The target was a pseudouridine synthase from the Parcubacteria group, or possibly one domain of it: MLMRLQKLLANAGIASRRRAEQFILDGYVSVNGKVVTELGTKVDPDEDKILFDKKPVNSTNEKIVLMLNKPPGYVCTTRHFKEEKNVMSLVKAGARVYPVGRLDKDSSGLLILTNDGELADKLMHPRYHKEKEYYVTVNREIPSDFEAAVKTGIRLEDGMTLPALFEQETEKSFYIVLKQGMKRQIRLMCHQFGLRVTSLKRVRINHLELGGLAQGDCKVLTPNEINKLLK

The starting design was an 84-residue minibinder: RTFRDFLEFLYQKILERYGEEYAVRIARRLINYYARNSEDFDLDGEISYDEFIDMIESEFIDDDEISVIEILLAQNFDYDDDDF

This is the structural model for those sequences.
């Protein structure tokens, strides 16, 4: 599959496309042992050997899957907001990756990032209803009728929620398992019952658990962990 | 880049991966949103990557749907990533 050389460099995390173009013009990049200075040069990441400053460049075909324990206060977007902290600033992957799924700015916990488009398609395809488990804390005692409502469905402005699994932990905390992901869904469900969410943390996707990964930390998933994520 | 450029690219990628029914649904929602929020509806009107993504994040409700669209667009459009 051919792509422009500057795109390959950007996908590998070397530089922005604009800066990559300048590096190409300045003679920092070689393809199959020959320095290339022409913009618009197309390369095959699988077949061509590309060096930047005499060091091998990791191709976009090297698939990487990461999980992050997202801290609160970071946004999940590909937009370039200079005024907000983006989850991408917490990721050191050696390749350009993108968030798979979303967590609200004020939410925390398990977030997947990858450059593997096929994996992303599997995780987010509407046909594949993945389980997502959250630990939720609220500002006041949970009403006795909340559990039944969660399990049967709650009318929100954008539609009825699907029945969800619910397990109360304390008077002000619970676990919930969703197979859908409307924007701010858990917060809106709580609001219908006079509850304000004070902490919302995703702890599991399918069989992959956040585990002991510290807040703000990121790790590369093993094949076994990827299988747990997909199953 | 125009609204049409983003929309046609996205439509083809969704069509290839998820089928026509889903691709049409996404395209219709984006066209309707753009029409409601433009005084002079113009498919060939210029729009930035960030403006198009803001439209996606505003119009769509399902977080996975938003994420799929953003990944497809981010991987394939030229933009200056010095801002992240």
């Amino acid at each position: 599959m051919l792509m422009r050389l500057q795109k390959l460099l950007a996908n590998a995390g070397i530089a922005s496309r604009r800066r990559a173009e300048q590096f190409i013009l300045d003679g920092y990049v070689s393809v199959n042992g020959k320095v290339v200075t022409e913009l618009g040069t197309k390369v095959d990441p699988d077949e061509d050997k590309i060096l930047f400053d005499k060091k091998p460049v990791n191709s976009t075909n090297e698939k990487i899957v990461l999980m992050l324990n997202k801290p609160p206060g970071y946004v999940c977007t590909t937009r370039h907001f200079k005024e907000e902290k983006n989850v991408m600033s917490l990721v050191k992957a050696g390749a350009r990756v993108y968030p798979v799924g979303r967590l609200d700015k004020d939410s925390s916990g398990l977030l997947i990032l990858t450059n593997d488009g096929e994996l992303a398609d599997k995780l987010m395809h509407p046909r594949y209803h993945k389980e997502k488990e959250y630990y939720v804390t609220v500002n006041r005692e949970i009403p006795s009728d909340f559990e039944a409502a969660v399990k049967t469905g709650i009318r929100l402005e954008d539609g009825m929620t699907l029945p969800a699994l619910f397990e109360q932990e304390t008077e002000k905390s619970f676990y919930i398992v969703l197979k859908q992901g409307m924007k701010r869904q858990i917060r809106l469900m709580c609001h219908q019952f006079g509850l304000r969410v004070t902490s919302l943390k995703r702890v599991r996707i399918n069989h992959l658990e956040l585990g002991g990964l510290a807040q703000g930390d990121c790790k590369v998933l093993t094949p076994n962990e990827i299988n747990k994520l997909l199953k | 880049r125009t609204f049409r450029d983003f929309l046609e690219f996205l439509y083809q990628k969704i069509l290839e991966r998820y089928g026509e029914e889903y691709a049409v649904r996404i395209a219709r929602r984006l066209i309707n949103y753009y029409a409601r929020n433009s005084e002079d509806f113009d498919l060939d009107g210029e729009i930035s990557y960030d403006e198009f993504i803001d439209m996606i994040e505003s119009e769509f409700i399902d977080d996975d749907e938003i994420s799929v669209i953003e990944i497809l667009l981010a991987q394939n459009f030229d933009y200056d990533d010095d801002d992240f």

The site consisted largely of target loops and was rich in positive charge. The binder's third helix lay against target residues T77 to H80, its fourth ran past the target's K183, R102, M124, V100 and Y98, and its first two reached the target's D121, H125 and P126. An acidic tail extended toward the target's S16 to R18. All structures and binding effects described here came from computation, and none was measured. Each candidate was compared with the reference, meaning the best design up to that point.

The first candidate combined D50N and D78A. D50 had hydrogen-bonded to the target's H80 and rested against R79, while D78 had formed a salt bridge with the target's R17. Predicted binding went up, and both mutations were kept. N50 retained the hydrogen bond to the target's H80 backbone, and A78 only grazed the target's R96. Neither charge seemed necessary, perhaps because an amide could also bond to the backbone and the binder's D80 now lay against the target's R17.

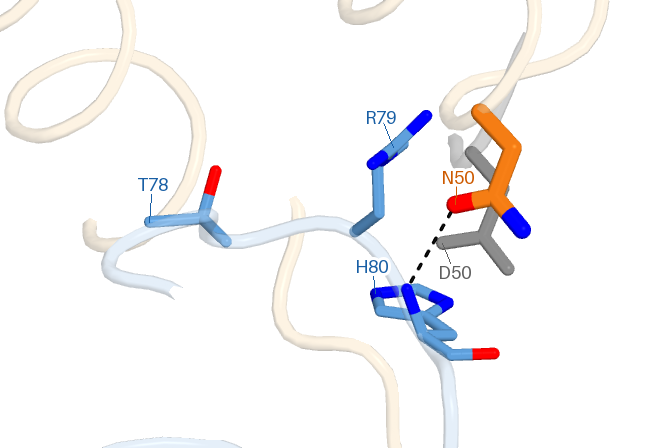
D50N beside the target's T78, R79 and H80, with the old side chain in gray, the new one in orange and target residues in blue. The close-ups each come from a single predicted structure, whose polar contacts are dashed; the description keeps to bonds found in a majority of the models.

Next came D62W and A74L. D62 had hardly reached the target's G181, and A74 had sat against the target's T78 and Y98. With these in place, the binder was predicted to underperform the reference. W62 spread over target residues Q180 to M182, and L74 kept alanine's partners, but the binder's Y49 lost its hold on the target's T78 and H80. The added bulk may have displaced an existing contact.

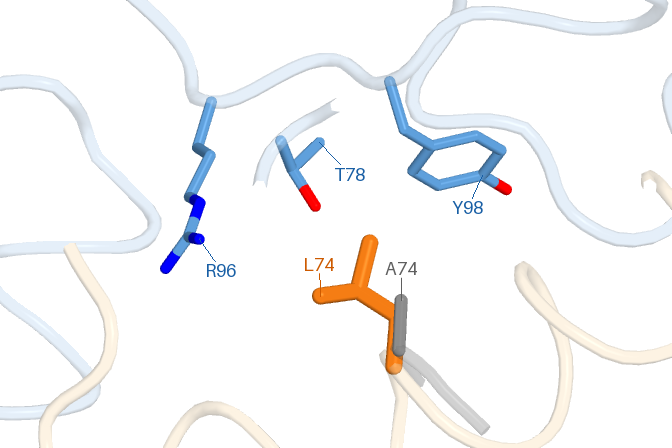
A74L with the target's T78, R96 and Y98.

I71Q and D83Y replaced an isoleucine lying on the target's V100 and an aspartate at the edge of the target's R17. They rendered the binder less potent in the prediction. Q71 hydrogen-bonded to the target's backbone at Y98 and P99 but left V100, while Y83 only brushed the target's H80. Polar bonds, which must compete with water, may have been a poor exchange for hydrophobic contact.

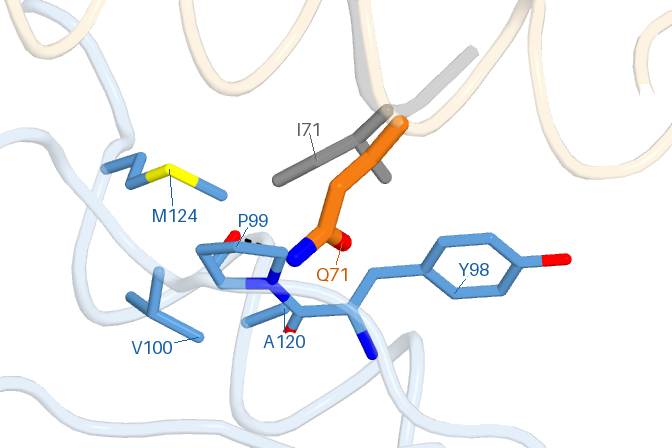
I71Q among the target's Y98, P99, V100, A120 and M124.

R17M and N50Q altered the binder's R17, which had a salt bridge to the target's D121, and N50, which bonded to the target's H80 backbone. Predicted binding fell sharply, and the complex could not be modelled with confidence. Methionine cannot form a salt bridge, and glutamine moves the amide one carbon farther out, so either could have been responsible.

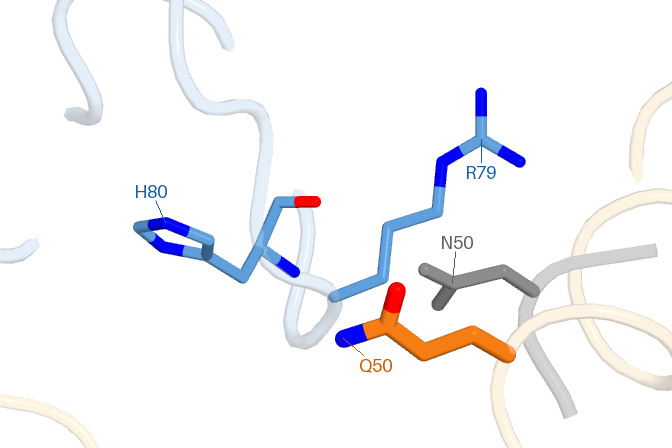
N50Q near the target's R79 and H80.

Y79K and D81E changed tail residues that had only skimmed the target's H80 and S16, respectively. The resulting binder roughly matched the reference in predicted binding and was not adopted. K79 grazed the target's R17, and E81 found no lasting partner. Apparently little had been at stake at either position in this design.

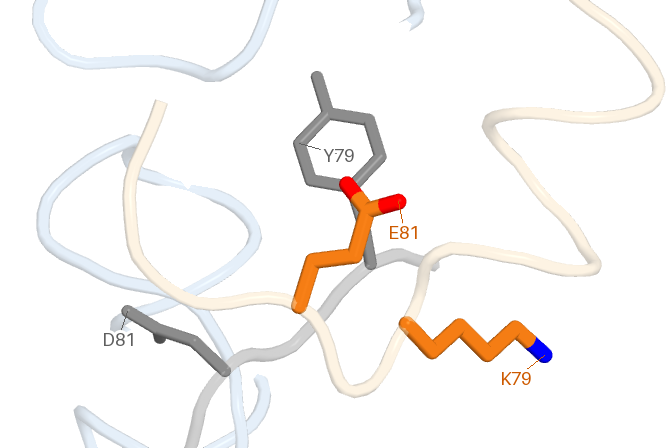
Y79K and D81E, with the old binder laid onto the new pose.

The following candidate carried Y18W and D80L. Y18 had hydrogen-bonded to the target's D121 and leaned on H125, and D80 had paired with the target's R17. The mutations made the binder less potent by prediction. W18 lay across target residues M124 to P126 without the D121 bond, and L80 made no stable contact. Each had given up a polar interaction, which the broader ring seemingly did not repay.

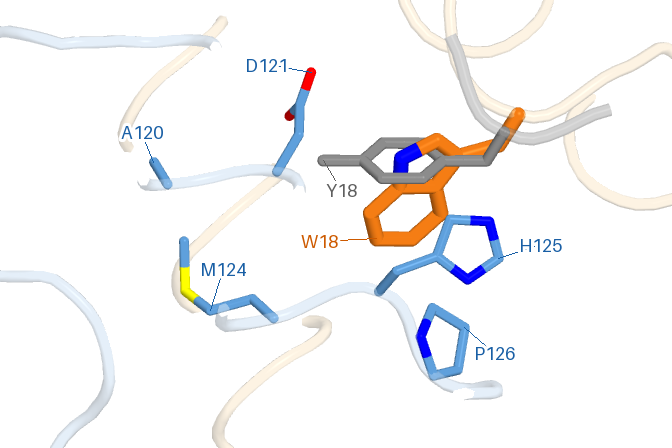
Y18W with the target's A120, D121, M124, H125 and P126.

In the pair I71Y and N76E, the old isoleucine had touched the target's V100, and the asparagine had lacked a regular partner. Computed binding rose, and this became the reference. Y71 covered the target's Y98, V100, A120 and M124 and hydrogen-bonded to the T114 backbone, while E76 formed a salt bridge with the target's K7. The ring plausibly filled a hydrophobic patch that isoleucine had only partly used, though the new charge pair may also have helped.

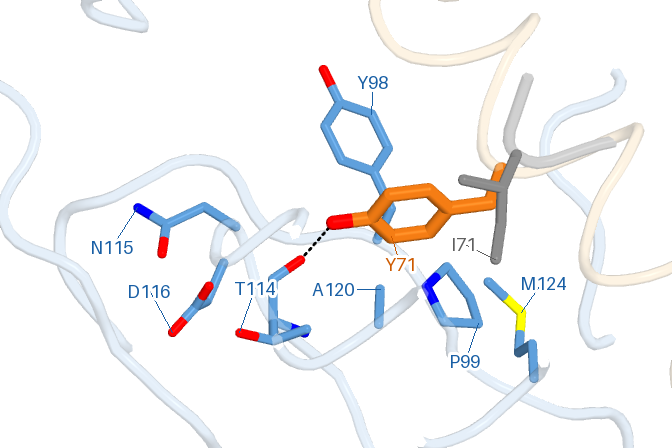
I71Y with the target's Y98, P99, T114, N115, D116, A120 and M124.

Y49S and F84Q exchanged aromatic residues for polar ones. Y49 had rested on and hydrogen-bonded to the target's T78, and F84 had nestled against the target's T78, H80, N86 and M88. With these substitutions, the binder was predicted to fall far short of the reference. Neither S49 nor Q84 kept a consistent contact, suggesting that this target loop benefited from being covered by large rings.

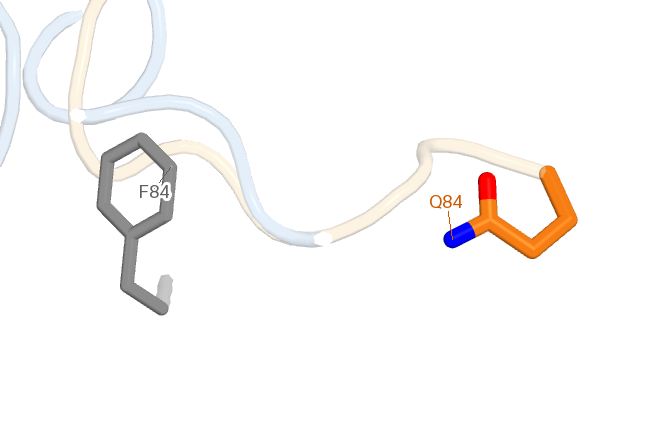
F84Q, with the old binder laid onto the new pose.

Y22E and D63F followed. Y22 had lain on the target's P126, while D63 had made a salt bridge with the target's R102 and a backbone hydrogen bond with G181. The pair rendered the binder much less potent in the calculation, leaving no reliable placement on the target. A charge facing proline and a bulky ring replacing arginine's acidic partner were both plausible causes.

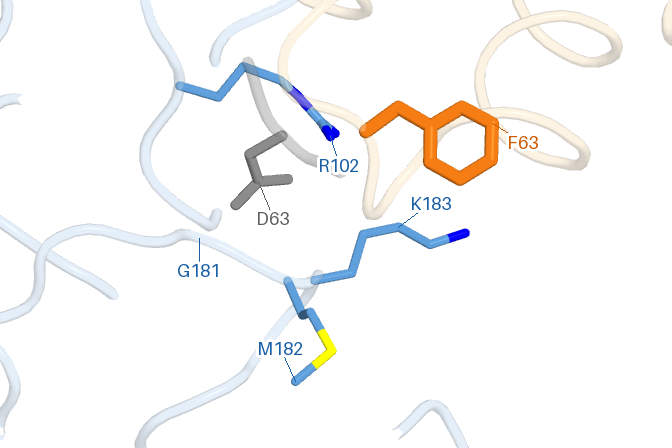
D63F with the target's R102, G181, M182 and K183.

Another candidate paired E70I with F84L. E70 had hydrogen-bonded to the target's T77 and T78, and F84 had occupied the neighboring surface by the target's H80 and M88. Predicted binding dropped steeply, with no trustworthy model of the complex. Isoleucine could not have replaced glutamate's hydrogen bonds, and leucine lacks a flat aromatic face, but this candidate could not separate the two effects.

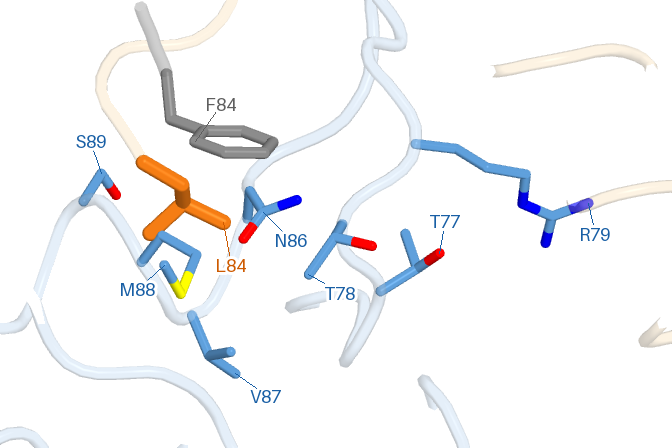
F84L with the target's T77, T78, R79, N86, V87, M88 and S89.

I61N and Y79G came next. I61 had touched the target's D158 and K183 and bonded backbone to backbone with the latter. Y79 had by now settled on the target's R96 and Y98, with a backbone bond to the target's R17. The mutated binder was predicted to perform about as well as the reference, which stayed unchanged. N61 preserved isoleucine's contacts, whereas G79 lost tyrosine's. Position 61 probably worked largely through its backbone, and Y79 appeared dispensable.

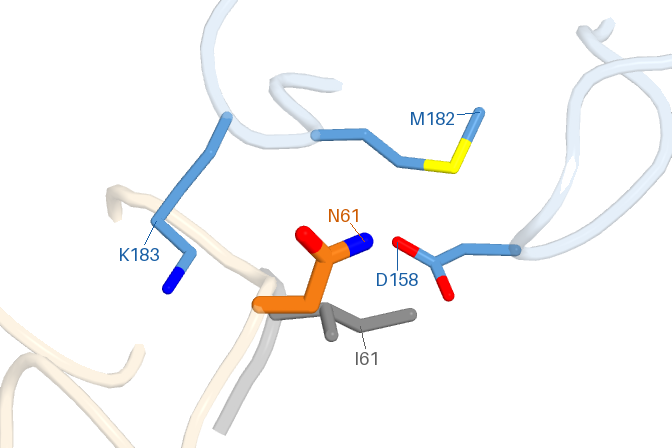
I61N beside the target's D158, M182 and K183.

In the same binder loop, F60Y and D62T changed a phenylalanine whose backbone bonded to the target's K183 and an aspartate that scarcely met the target's G181. They left the binder far less potent in the prediction. Y60 lost that bond and only skirted the target's D158, while T62 stayed marginal. The loop may have shifted, although the contacts did not explain so large a loss.

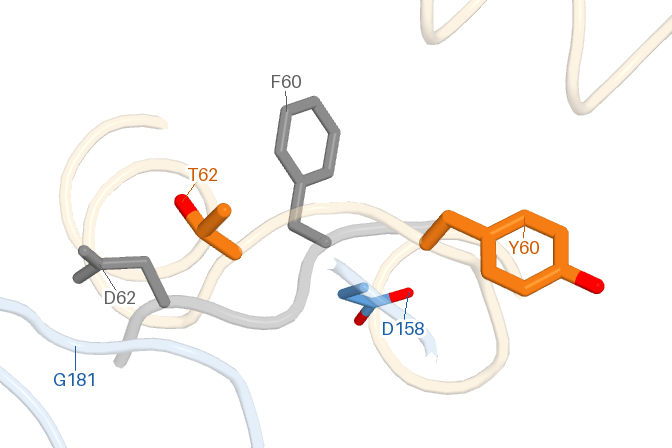
F60Y and D62T near the target's D158 and G181, with the old binder laid onto the new pose.

I61V removed a methyl group from the residue beside the target's D158 and K183, and V68I added one to the residue on the target's M124. Modelled binding increased, and both were carried forward. V61 kept the backbone bond to the target's K183 and now touched M182. I68 stayed on the target's M124, joined there by the binder's D64. A closer fit around these methionines was a likely reason, though neither mutation was tested alone.

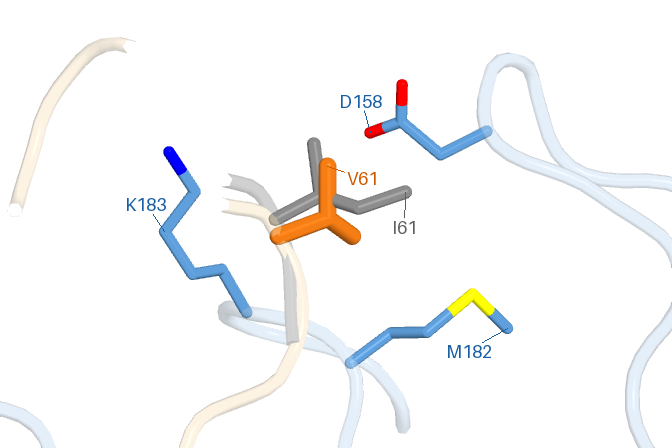
I61V beside the target's D158, M182 and K183.

E57W and Y71F were then tried together. E57 had formed salt bridges with the target's R79 and R102 and a hydrogen bond with T77, while Y71 had filled the patch around the target's V100 and bonded to the T114 backbone. This binder was computed to be about level with the reference and was not kept. W57 lay against both target arginines and retained the backbone bond to K183, and F71 covered the same patch without the hydrogen bond. Tryptophan's contact with the arginines may have offset the lost salt bridges, and at position 71 the ring seemed more important than the hydroxyl.

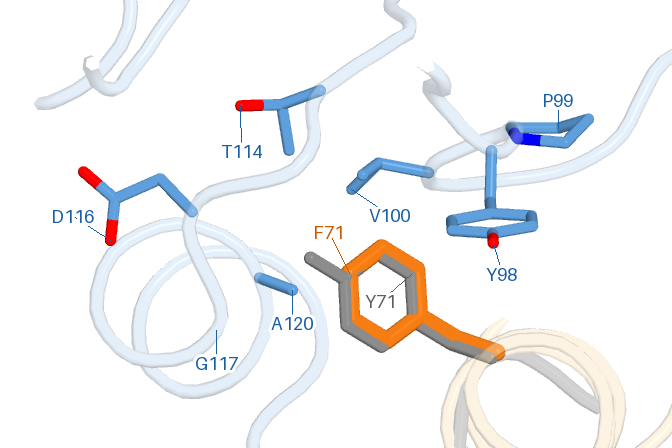
Y71F with the target's Y98, P99, V100, T114, D116, G117 and A120.

D63P and E76A each removed an acid. D63 had held the target's R102 by a salt bridge and G181 through the backbone, whereas E76 now only grazed the target's R17. The change rendered the binder much less potent by computation. P63 touched only the target's M182, and A76 had no persistent contact. D63P was the likelier cause, since proline offers neither a charge nor a backbone NH and E76 had been doing little at the interface.

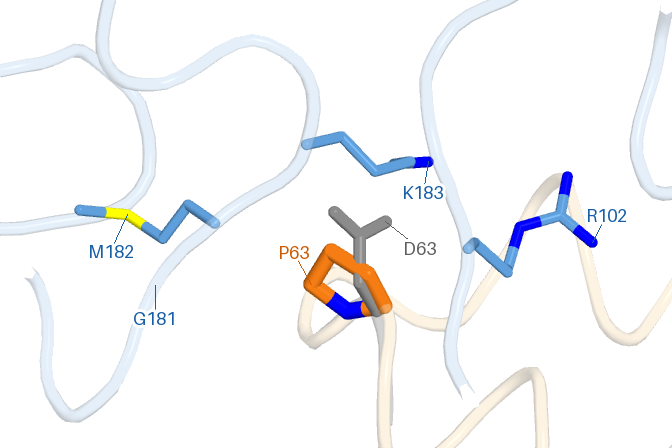
D63P with the target's R102, G181, M182 and K183.

F60L and F84L replaced the phenylalanine whose backbone bonded to the target's K183 and the one lying on target residues T78 to H80, N86 and M88. Predicted binding went down. L60 kept its backbone bond, but L84 no longer stayed on the target. This pointed to the ring at position 84, in keeping with the earlier substitutions there, though each had come with a second mutation.

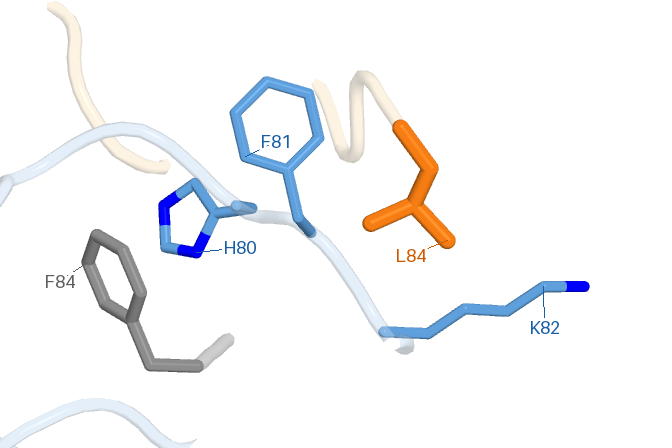
F84L near the target's H80, F81 and K82, with the old binder laid onto the new pose.

The best design overall was the one that gained I61V and V68I on top of D50N, D78A, I71Y and N76E. It was predicted to bind far better than the start, with a confidently modelled interface.

Its sequence was: RTFRDFLEFLYQKILERYGEEYAVRIARRLINYYARNSEDFDLDGEISYNEFIDMIESEFVDDDEISIIEYLLAQEFAYDDDDF

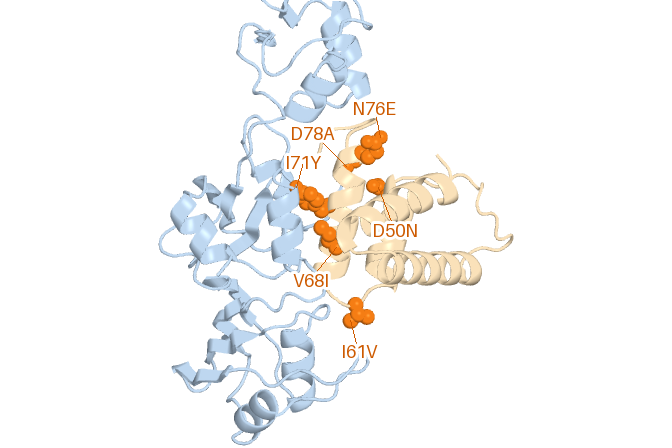
The final complex, with the target in pale blue, the binder in pale orange and side chains that differ from the start as orange spheres.

For this target, the predictions favored a polar core flanked by aromatic contacts, with the caution that mutations always came in pairs. The core had aspartate at binder position 63 and glutamate at 70, facing the target's R102 and T78, and backbone bonds from positions 60 and 61 to the target's K183. Around it, they favored an aromatic ring at 71 for the target's V100, A120 and M124 patch, tyrosine at 49 and phenylalanine at 84 against the target's T78 loop, and asparagine at 50 by the target's H80. Valine at 61 and isoleucine at 68 suited the target's methionines, while the binder's R17, Y18 and Y22 were best left facing the target's D121 and P126.

Positions 57, 79 and 81 appeared more tolerant. The changes to avoid, by these predictions, were removing the acids at 63 or 70, shrinking the rings at 49 or 84, adding bulk at 62 and 74, and trading established polar bonds for hydrophobic surface at 17, 18 or 80.